Nanobody substitutions against PqqA binding protein

Target, PqqA binding protein from Pseudomonas fluorescens: MSFDRSRIPTWRQGYRYQYEPAQKGHVLLYPEGMIKLNDSAALIGGLIDGERDVAAIIAELDKQFPGVPELGEDIEQFMEVARAEHWITLA

Starting nanobody, numbered sequentially along the chain: QLQLVESGGGLVQAGGSMRLSCAASGFGRARTIGWHRQAPGKQRELVAKIVYGKTYYDDSVKGRFTISRDNTKNTVYLQMNSLKVEDTAVYYCAADTLVYNAIDQYWGQGTQVTVSS

Predicted starting complex, target first:
């Protein structure tokens, strides 16, 4: 009961999630710089739209990758890291 | 400590086969793990990866190389068949994790594969 999956992640104002060909991967662009996401983080980050909650993000990835044990916990961990790093807000 | 250790490289004749292993320790549930290679004078390039159980291959190795994972041993394999001289490179294992840091990608030290004609 440590994570509320009904919260809705939103990229912090000024952050943009996009694919960057020069990095051959997805990045977060913000006014002071750029953060290259690893593949797992990029997969989760691509579903952050400010509208669906964490439960919906987990459900979508579970459909795409059925049978992955503890997938929800992976996504919760990403949300906690991203919130602590101030990339997202959780409403 | 997070660590990736490659093994299985060496010298092989063109047309031959070789299997690389990558032992991952400290990663827990590493969901993305794969192989890259760097030929002399070239940039490091993706060879194959597993992303949450789905496999992806560079076109240059598709049909010849197979990536697989033994989750019980936290080990990833690259079976390389029909090897060509162009496959000569240092092969690196790489992995990510969401447990400590959502943006780091971790690399092994590499294992040399040399394909002779």
């Amino acid at each position: 009961m440590s994570f509320d999956r009904s919260r809705i992640p939103t990229w912090r104002q000024g952050y943009r999630y996009q694919y960057e060909p020069a990095q051959k991967g997805h990045v977060l662009l913000y006014p002071e710089g750029m953060i290259k996401l690893n593949d797992s983080a990029a997969l989760i980050g691509g579903l952050i739209d400010g509208e669906r909650d964490v439960a919906a993000i987990i459900a979508e990835l579970d459909k795409q990758f059925p049978g992955v044990p503890e997938l929800g916990e992976d996504i919760e961990q990403f949300m906690e890291v991203a919130r602590a790093e101030h990339w997202i807000t959780l409403a | 400590q997070l660590q990736l250790v490659e093994s299985g490289g060496g010298l092989v004749q063109a047309g031959g086969s070789m299997r690389l292993s990558c032992a991952a320790s400290g990663f827990g549930r590493a969901r993305t793990i794969g192989w890259h290679r760097q030929a002399p004078g070239k940039q490091r390039e993706l060879v194959a990866k597993i992303v949450y159980g789905k496999t992806y291959y560079d076109d240059s190795v598709k049909g010849r190389f197979t990536i697989s994972r033994d989750n019980t041993k936290n080990t990833v394999y690259l079976q390389m068949n029909s090897l060509k001289v162009e496959d000569t490179a240092v092969y690196y294992c790489a992995a990510d994790t969401l447990v400590y840091n959502a943006i780091d990608q971790y690399w092994g030290q590499g294992t040399q594969v040399t394909v002779s004609s």

All structures and outcomes here are computed predictions about the binding interface, not measurements.

1. With R29S, A30I, T55P and L98N in place, the binder is predicted to outperform the starting design. Binder Ser29 gives up arginine's salt bridges to target Glu70 and Asp74. Binder Leu98 lay against target Ser40, Ala41, Ile44, Asp74 and Phe78, whereas Asn98 only grazes target Asn38. Positions 30 and 55 make no lasting contact before or after. The pose shifts, bringing binder Val51, Val99 and Tyr100 against target Phe65, Asp74 and Gln77, respectively. This reseating may outweigh the losses, but no single substitution can be credited. All four enter the working design.

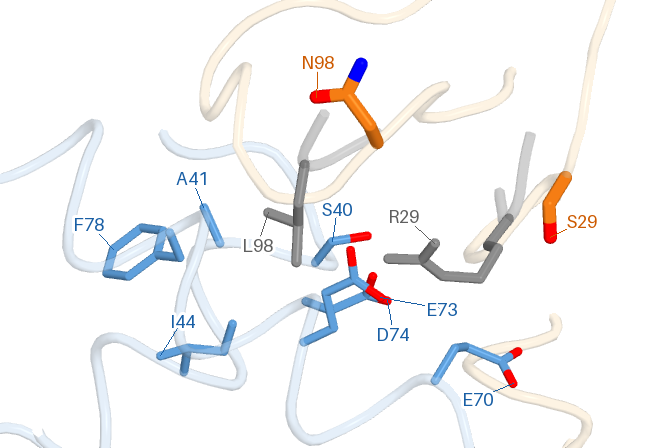
L98N and R29S near target Ser40, Ile44, Glu70, Asp74 and Phe78, with old side chains gray, new ones orange and target residues blue. Here and below, any dashes link polar atoms that lie close in one sampled model; the description keeps to bonds found in a majority of the models.

2. Predicted effect on affinity of R31Y, T32I, D96S and A102V: strongly detrimental. In the working design, binder Arg31 pairs with target Asp74, binder Thr32 and Asp96 hydrogen-bond to target Ser40, and binder Ala102 meets target Asn38 and Trp87. The variant cannot be placed reliably, so its contacts are unknown. Removing several polar anchors at once is a plausible cause.

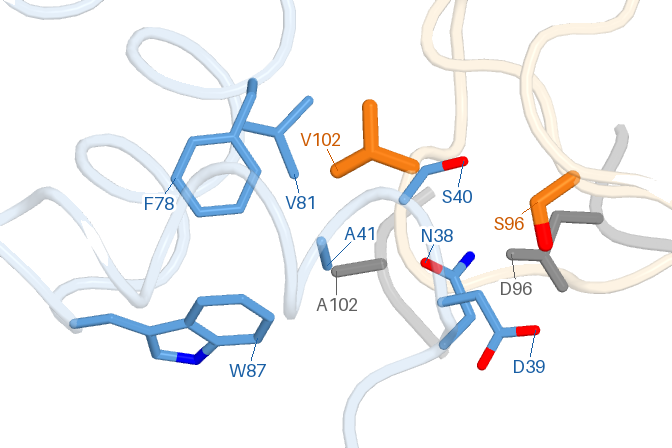
A102V and D96S, with target Asn38, Asp39, Ser40 and Trp87.

3. Under D96R, the computed affinity moves downward. Binder Asp96 hydrogen-bonds to target Ser40 and to the backbone of Asp39 and Ser40, while Arg96 only rests against target Asn38. Binder Thr32 also loses its contacts. The hydrogen bonds appear to be worth more than relief from the like charge of target Asp39, and Asp96 stays.

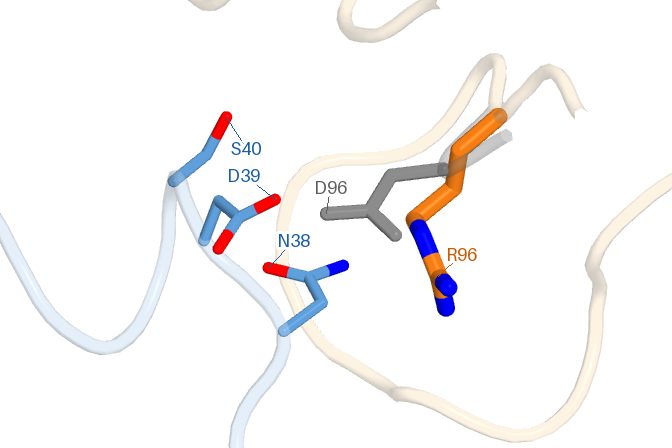
D96R beside target Asn38, Asp39 and Ser40.

4. Consider R31N, T32Q, Y52L and K54E. Relative to the working design, predicted affinity is sharply lowered. Binder Asn31 loses the salt bridge to target Asp74. Leu52 still reaches target Leu43 and Phe65, but lacks tyrosine's contacts with Val68, Leu71 and Asp74. Binder Glu54 drops a hydrogen bond to the target Gln64 backbone, and Gln32 bonds to the target Asp39 backbone instead of Ser40. The pose shifts. A more negative binder with less hydrophobic reach probably suits this acidic site poorly.

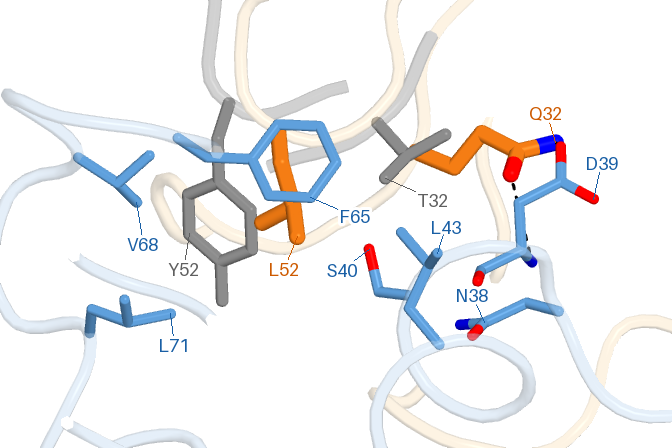
Y52L and T32Q, with target Asp39, Ser40, Leu43, Phe65, Val68 and Leu71.

5. Against the target, the Q105T variant is expected to perform about on par with the working design. Binder Gln105 brushes target Asn38 and Asp39, and Thr105 brushes only Asn38. Binder Arg31 gains a salt bridge to target Glu70 without evident benefit. Position 105 seems peripheral, and glutamine is retained.

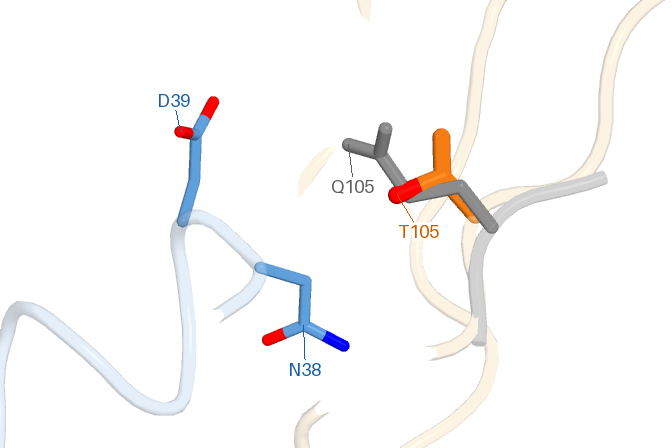
Q105T near target Asn38 and Asp39.

6. With K49G, Y52K, D96S and V99L in place, the modelled binder underperforms the working design by a wide margin. The substitutions remove binder Lys49's salt bridge to target Asp39, the Tyr52 ring that covers target Leu43, Phe65, Val68 and Leu71, and the hydrogen-bonding carboxylate of binder Asp96. They also enlarge binder Val99, which sits against target Ser40, Ile44 and Asp74. No dependable pose emerges, and the cost cannot be divided among the four.

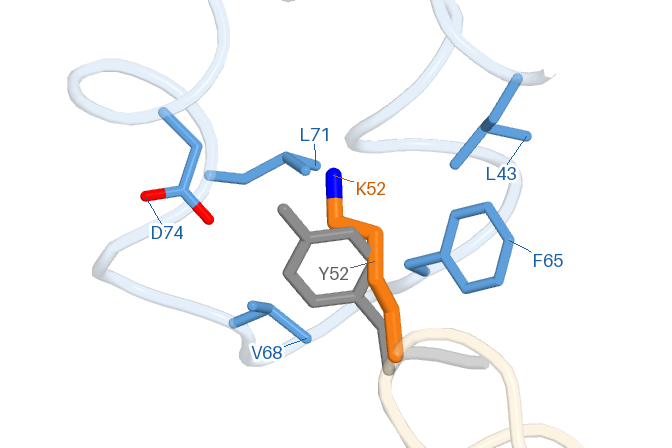
Y52K, with the variant laid onto the earlier design's pose, near target Leu43, Phe65, Val68, Leu71 and Asp74.

7. Under A102G, predicted affinity moves upward. Binder Gly102 keeps the backbone-to-backbone hydrogen bond with target Asn38 but loses alanine's contact with target Trp87, and binder Thr32 loses its bond to target Ser40. These contacts do not explain the gain, though glycine may let the CDR3 loop settle with less strain. A102G joins the working design.

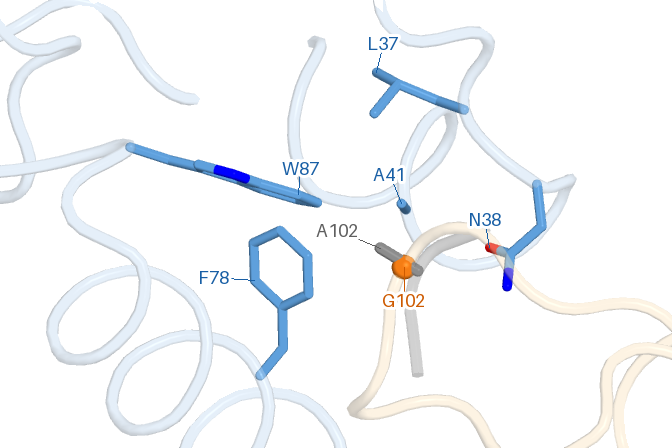
A102G among target Leu37, Asn38, Ala41, Phe78 and Trp87.

8. Consider Y100H. Relative to the working design, the expected affinity is greatly lowered. Binder Tyr100 hydrogen-bonds to target Gln77 and lies against both Gln77 and Val81, whereas His100 hardly reaches either. The smaller, more polar ring probably covers this face of the target helix less well.

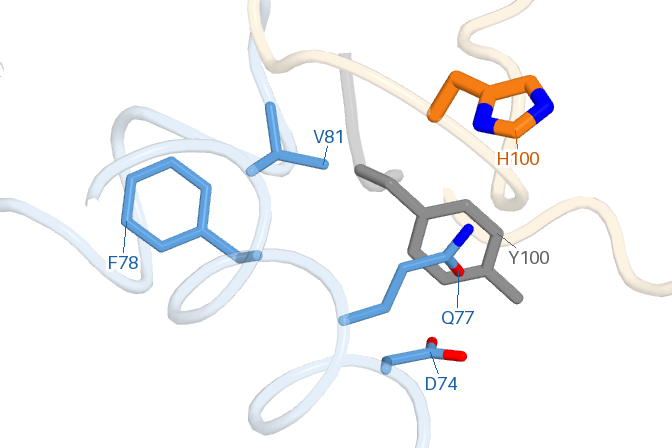
Y100H beside target Asp74, Gln77, Phe78 and Val81.

9. Against the target, the D104H variant is predicted to perform worse than the working design. The backbone of binder Asp104 hydrogen-bonds to target Asn38, while His104 holds no stable contact. Binder Lys54 also loses its bond to the target Gln64 backbone. Since the contact at 104 runs through the main chain, the side chain may act indirectly, by shaping the loop.

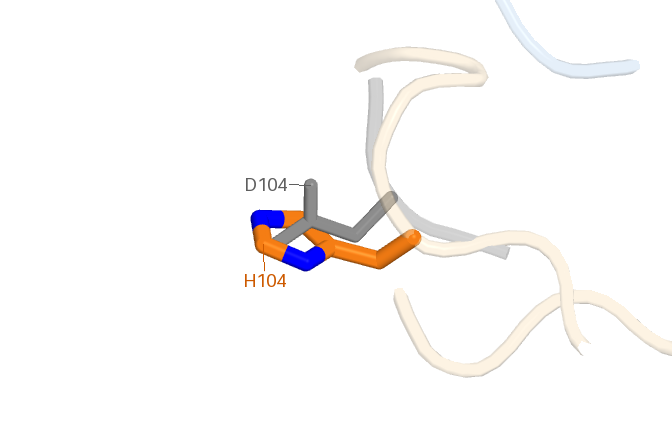
D104H, with no target residue close enough to be drawn.

10. With S29R in place, the binder is predicted to far outperform the working design. Binder Ser29 only skims target Glu70. Arg29 lies against that residue and forms salt bridges with target Glu73 and Asp74, although binder Thr32 leaves target Asp39. A long, positive side chain appears well matched to this acidic cluster. The substitution restores the starting residue and is carried forward.

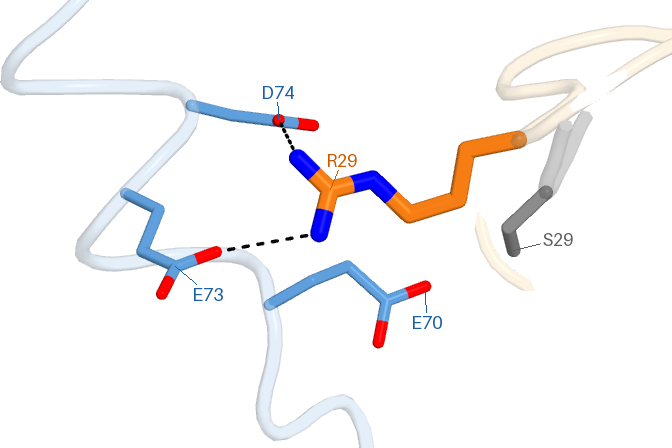
S29R with target Glu70, Glu73 and Asp74.

11. Computed effect on affinity of Y56V, Y100K, N101L and G102N: strongly detrimental. In the current working design, binder Tyr100 rests on target Val81 and Trp87, and the backbones of binder Asn101 and Gly102 bond to target Asn38 and Lys36, respectively. All of these contacts disappear, along with binder Tyr56's light touch on target Phe65. The pose shifts, and Asn102 just reaches target Val81. Loosening this stretch of CDR3 is the likely cause.

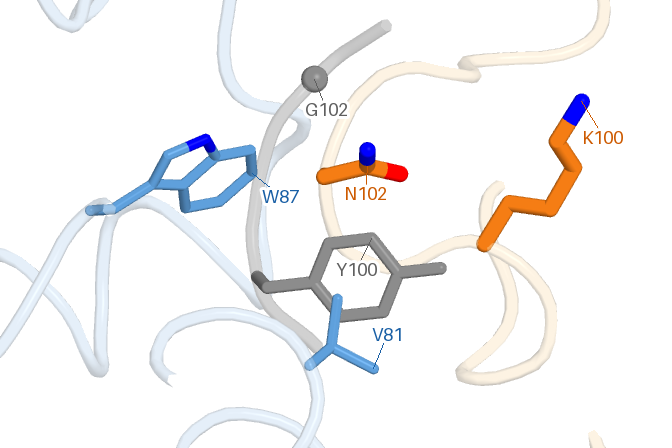
G102N and Y100K near target Val81 and Trp87, with the old binder laid onto the new pose.

12. Under R31F, D96K, Y100F and N101S, modelled affinity moves steeply downward. The binder loses the Arg31 charge that pairs with target Asp74, and its charge at 96, near target Asp39, is reversed. It also loses the Tyr100 hydroxyl and shortens Asn101, whose backbone bonds to target Asn38. With no trustworthy pose for the variant, the responsible substitution remains unclear.

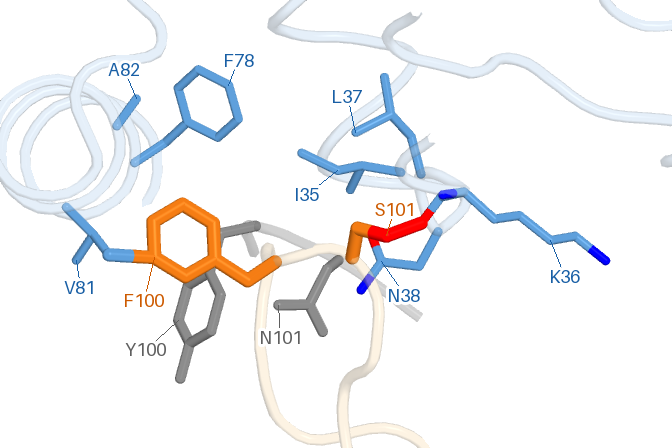
Y100F and N101S, with target Lys36, Asn38, Phe78 and Val81.

13. Consider V99P. Predicted affinity is lowered far below that of the working design. Binder Val99 nestles against target Ser40, Asp74, Gln77 and Phe78, and Pro99 trades Gln77 for target Ala41 and Ile44. Meanwhile, binder Arg29 exchanges its salt bridges to target Glu73 and Asp74 for one to Glu70, and binder Arg31 no longer lies against Asp74. Proline's rigid backbone may disturb the wider interface despite ample local packing.

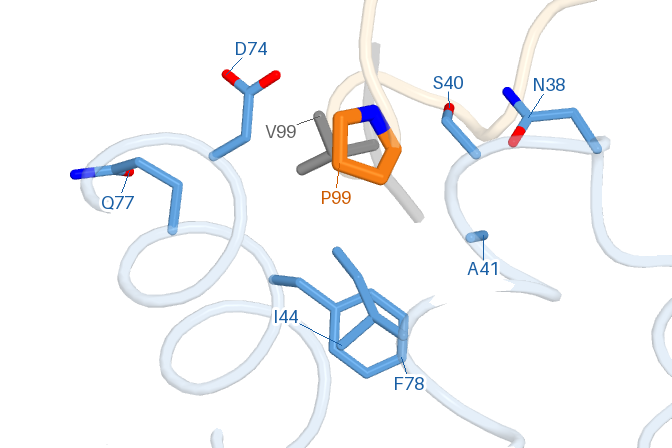
V99P among target Ser40, Ala41, Ile44, Asp74, Gln77 and Phe78.

14. Against the target, the variant with K49H, Y56M, N98Y and V99Y is expected to perform much worse than the working design. Binder His49 makes a hydrogen bond to target Asp39 in place of a salt bridge, and Met56 settles on target Phe65. Binder Tyr98 gives up asparagine's bonds to target Asn38 and moves onto Asp74 and Gln77, while binder Tyr99 loses steady contact. The pose shifts, perhaps because adjacent large rings cannot fit where the smaller residues sat.

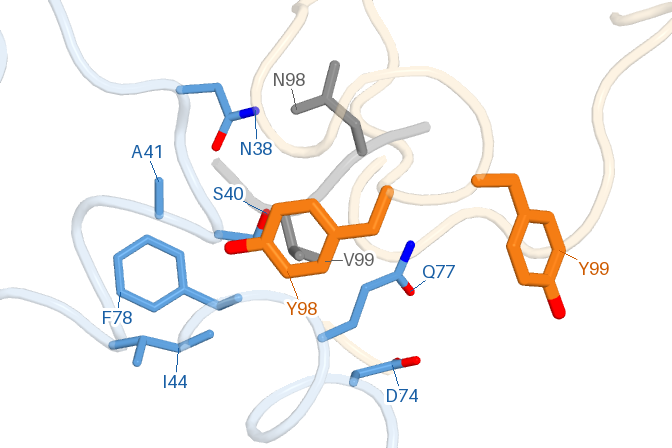
N98Y and V99Y, with target Asn38, Ser40, Asp74, Gln77 and Phe78.

15. With V99H in place, the binder is predicted to underperform the working design severely. Binder His99 faces the same target residues as valine (Ser40, Asp74, Gln77 and Phe78) but touches them only lightly. Binder Tyr52 loses its hydrogen bond to target Ser40, and binder Arg29 swaps target Glu73 for Glu70. Taken with the other variants at 99, this suggests a site fitted to valine's compact, branched shape.

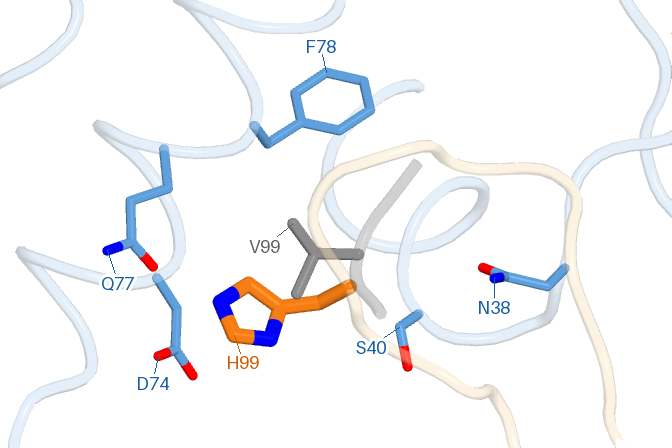
V99H near target Asn38, Ser40, Asp74, Gln77 and Phe78.

16. Expected effect on affinity of G102L: detrimental. Binder Leu102 reaches target Ala41, Phe78, Val81, Ala82 and Trp87, and its backbone bonds to target Asn38 instead of Lys36. However, the pose shifts, and packing is lost between binder Arg31 and target Asp74, and between binder Lys49 and Val51 and target Asp39. Filling this hydrophobic patch seems to cost more elsewhere than it returns, so Gly102 stays.

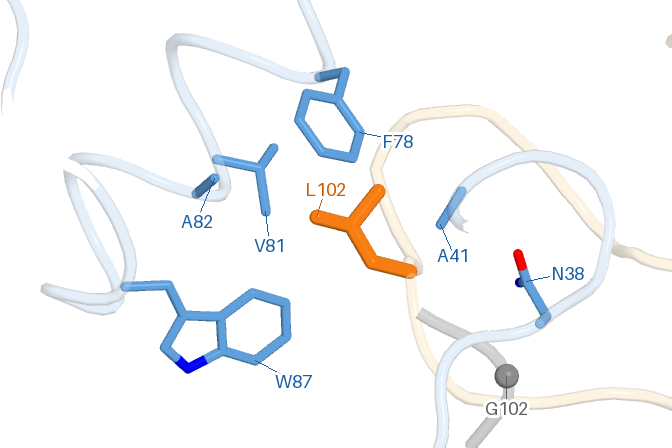
G102L near target Asn38, Ala41, Phe78, Val81, Ala82 and Trp87, with the old binder laid onto the new pose.

17. Under I103D, the computed affinity does not move appreciably. Binder Ile103 has no persistent contact, whereas Asp103 forms a salt bridge with target Lys36. Binder Asn101 loses its backbone bond to target Asn38, which, with the cost of desolvating the charges, may cancel the gain. Ile103 is retained.

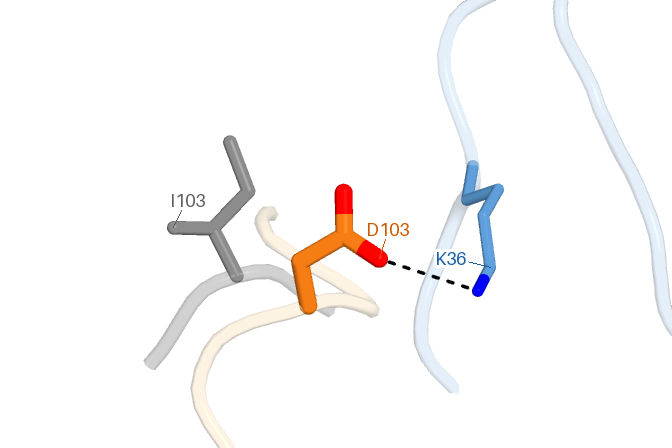
I103D beside target Lys36.

The best design overall is the working design from step 10. It differs from the start by A30I, T55P, L98N and A102G, has a confidently modelled interface, and is predicted to bind far better.

Final sequence: QLQLVESGGGLVQAGGSMRLSCAASGFGRIRTIGWHRQAPGKQRELVAKIVYGKPYYDDSVKGRFTISRDNTKNTVYLQMNSLKVEDTAVYYCAADTNVYNGIDQYWGQGTQVTVSS

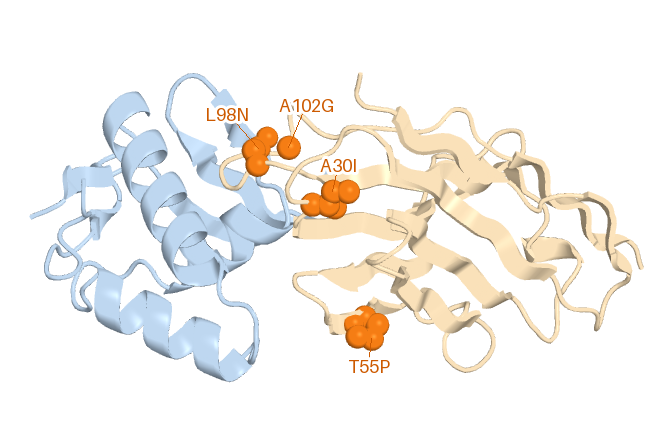
The final complex, with the target pale blue, the binder pale orange and the side chains that differ from the start as orange spheres.

The predictions favor a binder that meets this target's acidic residues with positive charge: Arg29 at target Glu70, Glu73 and Asp74, Arg31 at target Asp74, and Lys49 at target Asp39. They also favor aromatic cover, with binder Tyr52 over target Leu43, Phe65, Val68 and Leu71, and binder Tyr100 on target Val81 and Trp87. Among these, only Arg29 and Tyr100 are supported by single substitutions.

In the binder's CDR3, the preferred arrangement has compact Val99 against target Ser40, Asp74, Gln77 and Phe78, Asn98 and the Asn101 backbone bonded to target Asn38, and Gly102 paired with the target Lys36 backbone. Binder Asp96 and Asp104 are worth keeping, though neither holds a steady bond to the target in the final model. The predictions disfavor proline or histidine at 99, histidine at 100 or 104, arginine at 96 and bulk at 102, even where the new side chain adds local contacts.